# Mutating a minibinder against a VOC family protein

The surface this minibinder covers is formed by a helix and the neighbouring strands and loops of its target, a VOC family protein from Methanomassiliicoccales. Nonpolar side chains lie there among acidic and basic ones. The binder, 65 residues long, meets them with two helices.

Target sequence: MPLGDPHGGNFIYTNEGLPNGIAAISIPTKNVDRSIKFYVELLGLKLLSRGDDVAILSVGKDIIILRKSDVVGVDTGLYLSTESPFDLHRRLIDEGVIFVIDPKRVDIGLITRFKDDDGNIIGAIEINQ

Starting binder: NEDKDMTERQKAQYLYNYHSWLRDEAKDFLDNADGYSKDDEDYKFHESMLRHFSEDQARFEKKLQ

The predicted pose of the binder on its target:
């Protein structure tokens, strides 16, 4: 419990400071323009804004930040929602994308994982209904 | 151009083999699935896997002919 409440220890936090959602995820890239092409043209994300060192994309209401960095090839932990990991796999194989996990079943649905043009690992998931 | 043609044929051969392997994995599961209900999620997944990768294998087979 926090101390220093002017009301003699009856301090009560509000929920205003607590996180209430996932706002964005950042993905590093050595080349912002090339990364935009991957996420917009191959994955169908929407470009909201573009600068020299950063691009802002959306997928639905969610925000993806492409950030220029000398350090790439990271496991981002991102899973994009898809109606079919199999159909996405077919599309991306045809474009030469390297998969690290072919479509497979896990407890919460079907997943697949692949590399973007910077070698970062991202995933896609069809969550069980 | 012969060098270009060989590279494209090499890519097609790789993708044919890759999809054949995935198809065969699904078929192997289904051939040994006597105890599974057809409503089982693992069973349904392998049926989808077999269908999708058989289609892809056939697409790349045509490129090799």
């Amino acid at each position: 419990m926090p101390l220093g409440d002017p009301h003699g220890g009856n301090f009560i936090y509000t929920n205003e400071g607590l996180p209430n959602g996932i706002a964005a995820i950042s993905i590093p890239t050595k080349n912002v323009d090339r990364s935009i092409k991957f996420y917009v043209e191959l994955l169908g994300l929407k470009l909201l804004s573009r600068g020299d060192d950063v691009a802002i994309l959306s997928v639905g209401k969610d925000i993806i930040i492409l950030r220029k960095s000398d350090v790439v090839g990271v496991d981002t932990g991102l899973y994009l929602s898809t109606e079919s990991p199999f159909d996405l796999h077919r599309r991306l194989i045809d474009e030469g994308v390297i998969f690290v996990i072919d479509p497979k079943r896990v407890d919460i649905g079907l997943i697949t994982r692949f590399k973007d043009d910077d070698g970062n690992i991202i995933g896609a998931i069809e969550i069980n209904q | 151009n012969e060098d270009k043609d060989m590279t494209e044929r090499q890519k097609a051969q790789y993708l044919y083999n890759y999809h054949s392997w995935l198809r065969d994995e699904a078929k192997d599961f289904l051939d040994n699935a006597d105890g599974y209900s057809k409503d089982d999620e693992d069973y349904k997944f392998h049926e989808s896997m077999l269908r999708h990768f058989s289609e892809d294998q056939a697409r790349f087979e045509k490129k090799l002919q």

Each candidate is made from the working design, the best so far, and compared with it. All structures and outcomes are computed rather than measured, reflecting how a structure prediction model rates each variant's interface.

## L15E

What happens when leucine 15, in the binder's first helix, becomes glutamate?

Prediction: The candidate ranks far worse. L15 only grazes target I93, and the mutant cannot be placed reliably on the target. So faint a contact hardly explains the loss; the leucine may also support the binder's fold.

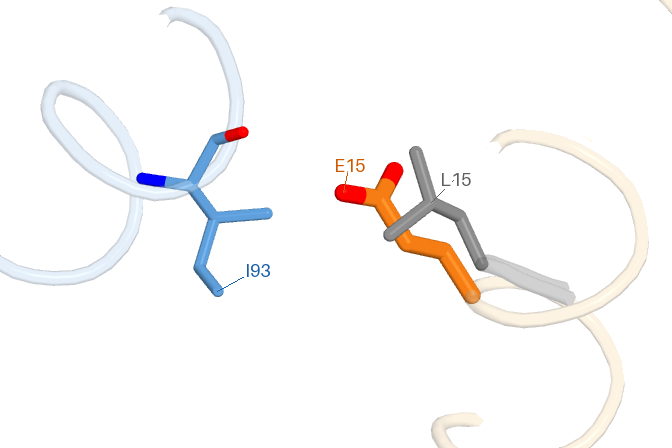
L15E near target I93, with the variant laid onto the earlier pose, the old side chain gray, the new one orange and target residues blue. In every panel, a dashed line is a polar contact in that particular model; only those that persist from model to model count as bonds in the text.

## Y18N

How does asparagine compare with tyrosine at position 18 of the first helix?

Prediction: It makes a far poorer predicted binder. Y18 hydrogen-bonds to target H89 and D102 and rests against both, as well as I93. With N18 the pose is uncertain. Asparagine can form hydrogen bonds, but probably lacks the reach and packing surface of the ring.

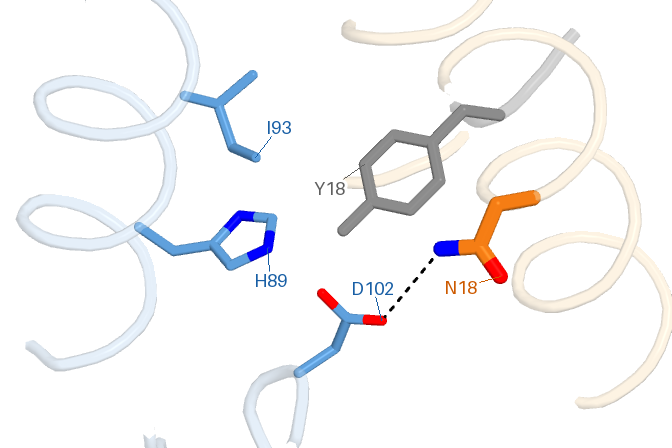
Y18N with target H89, I93 and D102.

## M49L

What follows from exchanging methionine for leucine at position 49, in the binder's second helix?

Prediction: The ranking is far worse. M49 lies against target F86, while the leucine variant has no dependable placement. Both residues are hydrophobic, so shape may be the issue: flexible methionine could fit where branched leucine cannot.

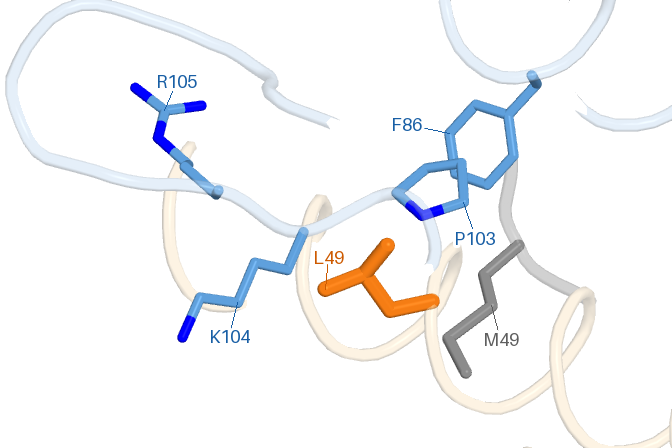
M49L with target F86, P103, K104 and R105.

## F60R

How does the binder fare with arginine replacing phenylalanine late in its second helix?

Prediction: It ranks far worse. F60 merely brushes target D94, and although arginine could in principle pair with that acid, no convincing complex emerges. The contacts leave this result unexplained.

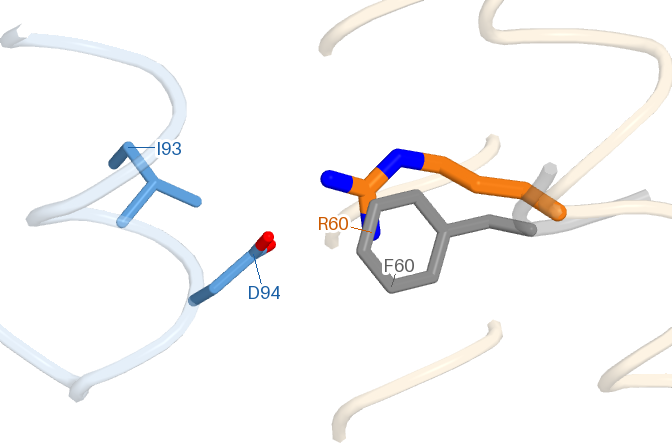
F60R near target I93 and D94, with the variant laid onto the earlier pose.

## F45D

What does aspartate do in place of phenylalanine 45 in the second helix?

Prediction: This candidate is a poorer predicted binder. F45 nestles among target F86, P103, K104, R105 and L110; the mutant's position is unresolved. Despite the nearby positive charges, this patch seems to suit a ring that covers nonpolar surface, including the carbon stems of lysine and arginine.

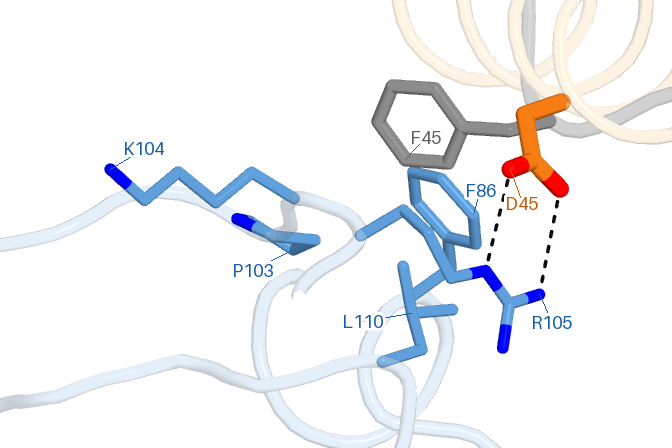
F45D with target F86, P103, K104, R105 and L110.

## L15V

Where does the binder rank with valine at position 15 of its first helix?

Prediction: Far worse than the working design. The light touch of L15 on target I93 gives way to an uncertain pose. With glutamate and valine both disfavored, leucine's particular nonpolar shape may matter, though the interface alone does not show why.

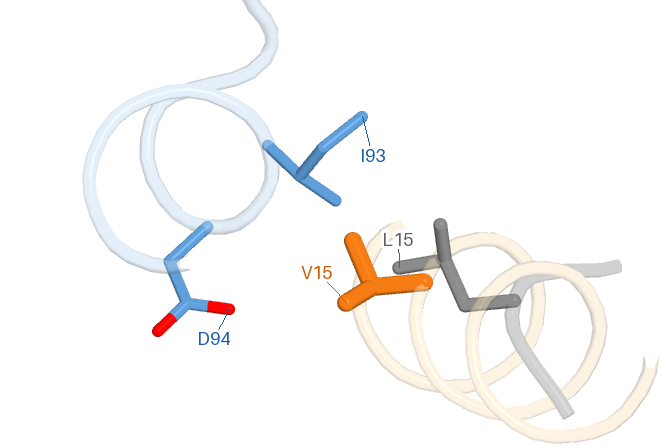
L15V with target I93 and D94.

## H52Y

What is the effect of turning histidine 52, in the second helix, into tyrosine?

Prediction: The result is a far poorer predicted binder. H52 leans on target F86 and has a backbone hydrogen bond with target R90. No trustworthy arrangement is found for Y52, whose longer side chain may fit badly against the target helix.

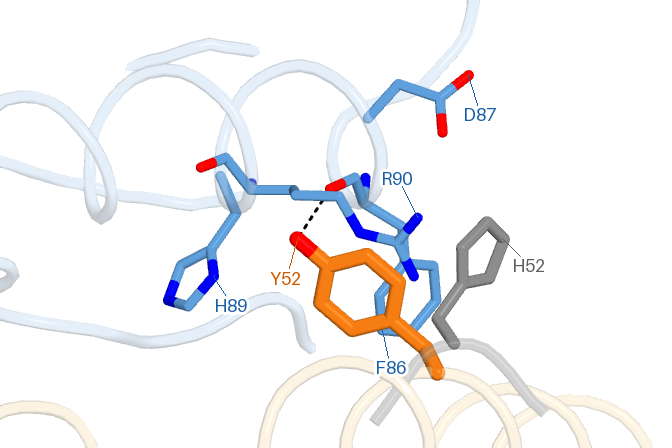
H52Y with target F86, D87, H89 and R90.

## L22R

How does arginine perform in place of leucine 22 in the first helix?

Prediction: It ranks worse. L22 sits against target D102, but offering that acid a positive partner leaves the complex poorly defined. Compact nonpolar packing may be worth more here than a possible salt bridge.

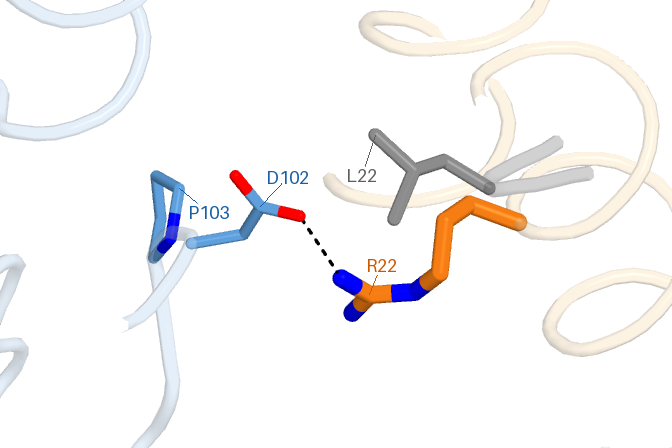
L22R with target D102 and P103.

## Y18H/M49L

What happens with histidine at binder position 18 and leucine at 49, one in each helix?

Prediction: The pair ranks far worse. Y18 normally meets target H89, I93 and D102, and M49 meets target F86; the double mutant has no reliable pose. M49L already ranks far worse alone, so the histidine's own effect cannot be separated.

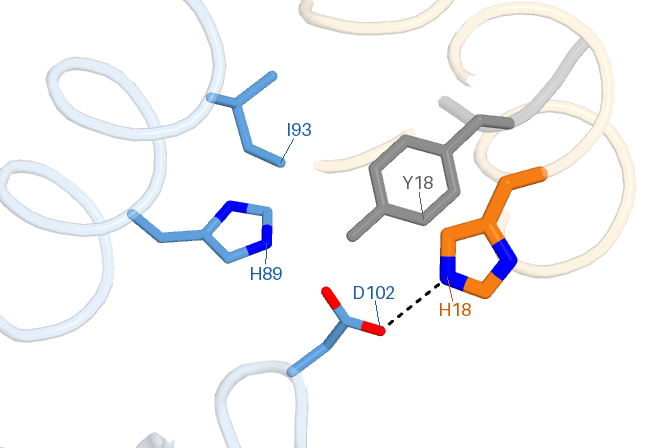
Y18H with target H89, I93 and D102.

## H52N

How does asparagine serve at position 52 of the second helix?

Prediction: It gives a poorer predicted binder. The modelled complex is too uncertain to show whether the contacts with target F86 and R90 survive. Since larger tyrosine and smaller asparagine both lose ground, histidine's compact polar ring may be the closer fit.

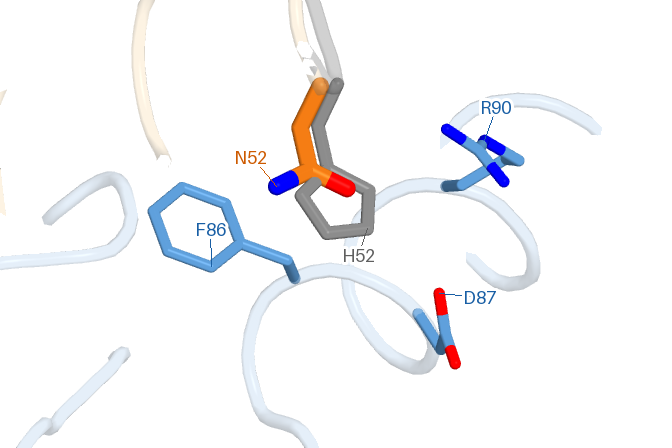
H52N with target F86, D87 and R90.

## R59N

What comes of replacing arginine 59, in the second helix, with asparagine?

Prediction: The candidate ranks far worse. R59 forms a salt bridge with target D94 while lying near the like charge of target R90. The N59 variant finds no clear placement, suggesting that the bridge outweighs any repulsion relieved.

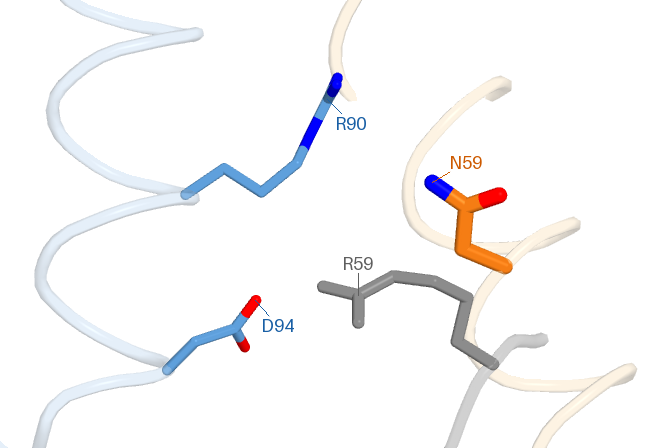
R59N with target R90 and D94.

## D56W

How does tryptophan compare with aspartate at position 56 of the second helix?

Prediction: Tryptophan makes a far poorer predicted binder. D56 presses against target R90 and pairs with its charge, whereas the mutant's pose is doubtful. Lost charge, added bulk or both could be responsible.

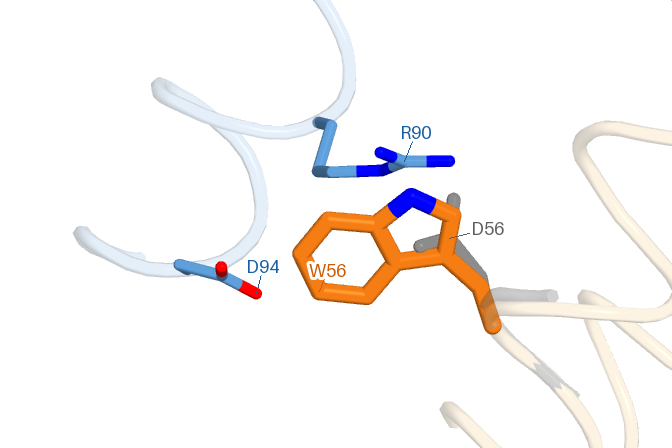
D56W near target R90 and D94, with the variant laid onto the earlier pose.

## D56Q

And what if the same binder aspartate becomes glutamine?

Prediction: This also ranks far worse, with no settled pose to replace the salt bridge to target R90. Glutamine is polar and much smaller than tryptophan, so the missing negative charge is the likelier common cause. The starting sequence remains the working design.

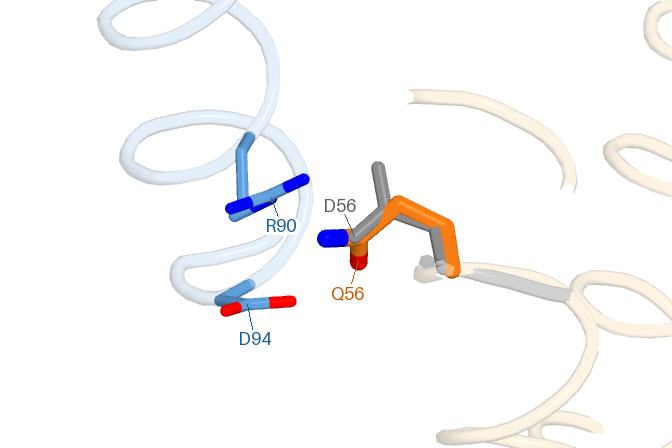
D56Q near target R90 and D94, with the variant laid onto the earlier pose.

## D3F

What happens when aspartate 3, in the binder's N-terminal loop, becomes phenylalanine?

Prediction: The candidate is a far better predicted binder and becomes the working design. D3 has no lasting contact with the target, but F3 lies across target D94, E95 and G96. The ring probably extends the interface along an acidic stretch that would repel aspartate. Elsewhere, binder L15 now settles against target I93, while binder Y18 loses its hydrogen bond and packing with target H89.

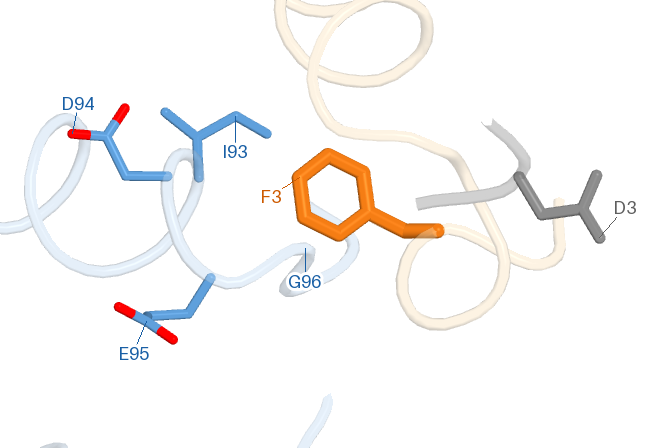
D3F with target I93, D94, E95 and G96, with the old binder laid onto the new pose.

## W21G

What is the effect of reducing tryptophan 21, in the first helix, to glycine?

Prediction: It ranks better, and W21G joins D3F in the working design. Neither residue makes a steady target contact, so the effect appears indirect. Binder H52 gains hydrogen bonds to target R90 and the backbone of target F86, and now also rests against R90. Glycine usually destabilizes helices, but removing the bulky ring may let the binder seat itself differently.

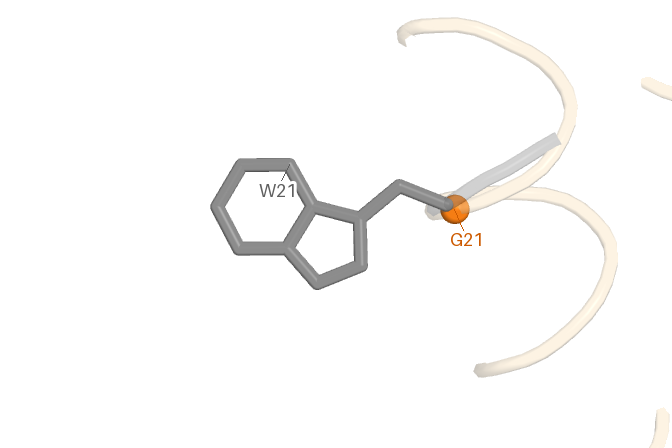
W21G, with no target residue close enough to be drawn.

## H19V/E41P

How does the binder fare with valine at 19 in its first helix and proline at 41 in its second?

Prediction: It ranks far better, and both mutations are carried forward. H19 skims target H89 and I93, while V19 skims only I93. P41 lies against target R105, as E41 does before it. Binder S48 stops packing against target F86, and binder D56 against target R90, though that salt bridge persists.

These contacts do not explain the gain. Proline is often well tolerated near the start of a helix and might stiffen this one, but neither mutation is tested alone, so neither can take the credit.

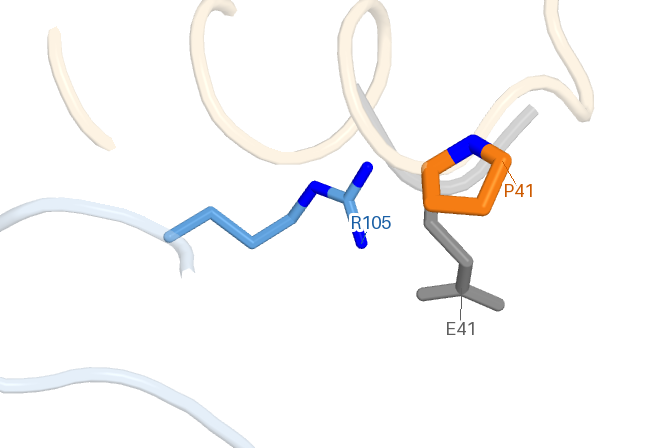
E41P with target R105.

## F45L/R59K

What follows from placing leucine at 45 and lysine at 59, both in the second helix?

Prediction: The pair ranks worse and is not kept. L45 retains packing with target F86 and K104 but lacks the phenylalanine's contacts with P103, R105 and L110. K59 still bridges to target D94 and stays near target R90, without packing against it as R59 does in the working design. Binder D42 also loses its salt bridge to target R105, and binder F53 its contact with target P103. Thinner packing is a plausible cause, though the loss cannot be assigned to either mutation alone.

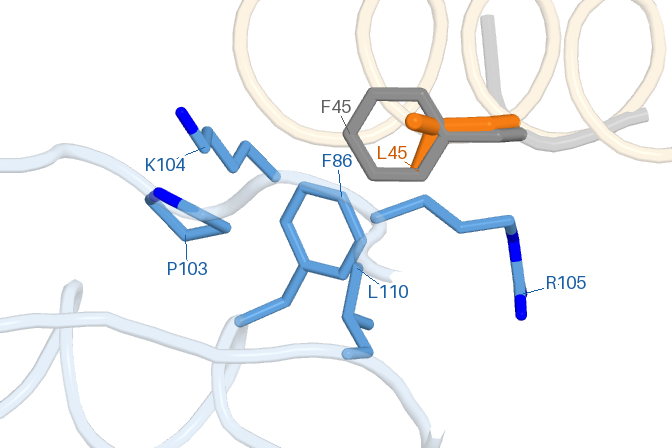
F45L with target F86, P103, K104, R105 and L110.

## What this target wants from a binder

The best design overall is D3F/H19V/W21G/E41P, which ranks far better than the start and has a confidently predicted interface.

Final binder: NEFKDMTERQKAQYLYNYVSGLRDEAKDFLDNADGYSKDDPDYKFHESMLRHFSEDQARFEKKLQ

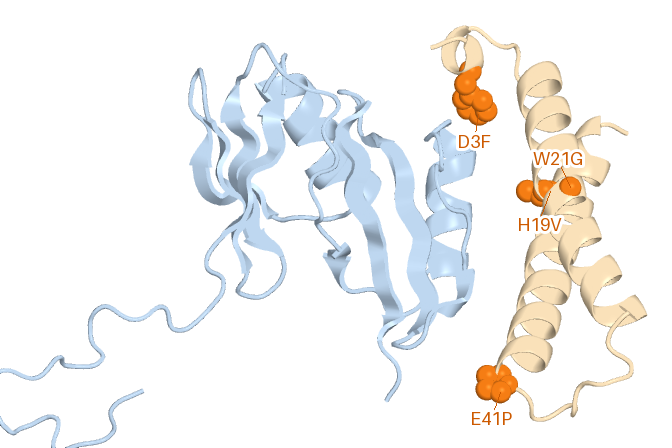
The whole final complex, with the target pale blue, the binder pale orange and side chains that differ from the start as orange spheres.

The predictions favor an aromatic and hydrophobic center around target F86. Binder F45 spans from there to target P103, K104, R105 and L110, accompanied by flexible M49 and aromatic F53. Histidine at binder position 52 combines packing with hydrogen bonds to target F86 and R90. On the first helix, L15, Y18 and L22 cover target I93 and D102, with the tyrosine hydrogen-bonding to D102.

Around this center, the predictions favor complementary charges: binder D42 opposite target R105, binder E55 and D56 opposite target R90, and binder R59 opposite target D94. They also favor phenylalanine at binder position 3, over target D94 to G96, and, for less clear reasons, G21 and the V19/P41 pair.

The changes to avoid, by these predictions, are neutralizing binder D56 or R59, putting charge in place of L15, L22, F45 or F60, and trading the ring of Y18 or H52 for a small amide. Even the mild-looking L15V, M49L and H52Y rank far worse, suggesting that side-chain shape matters here along with chemical class.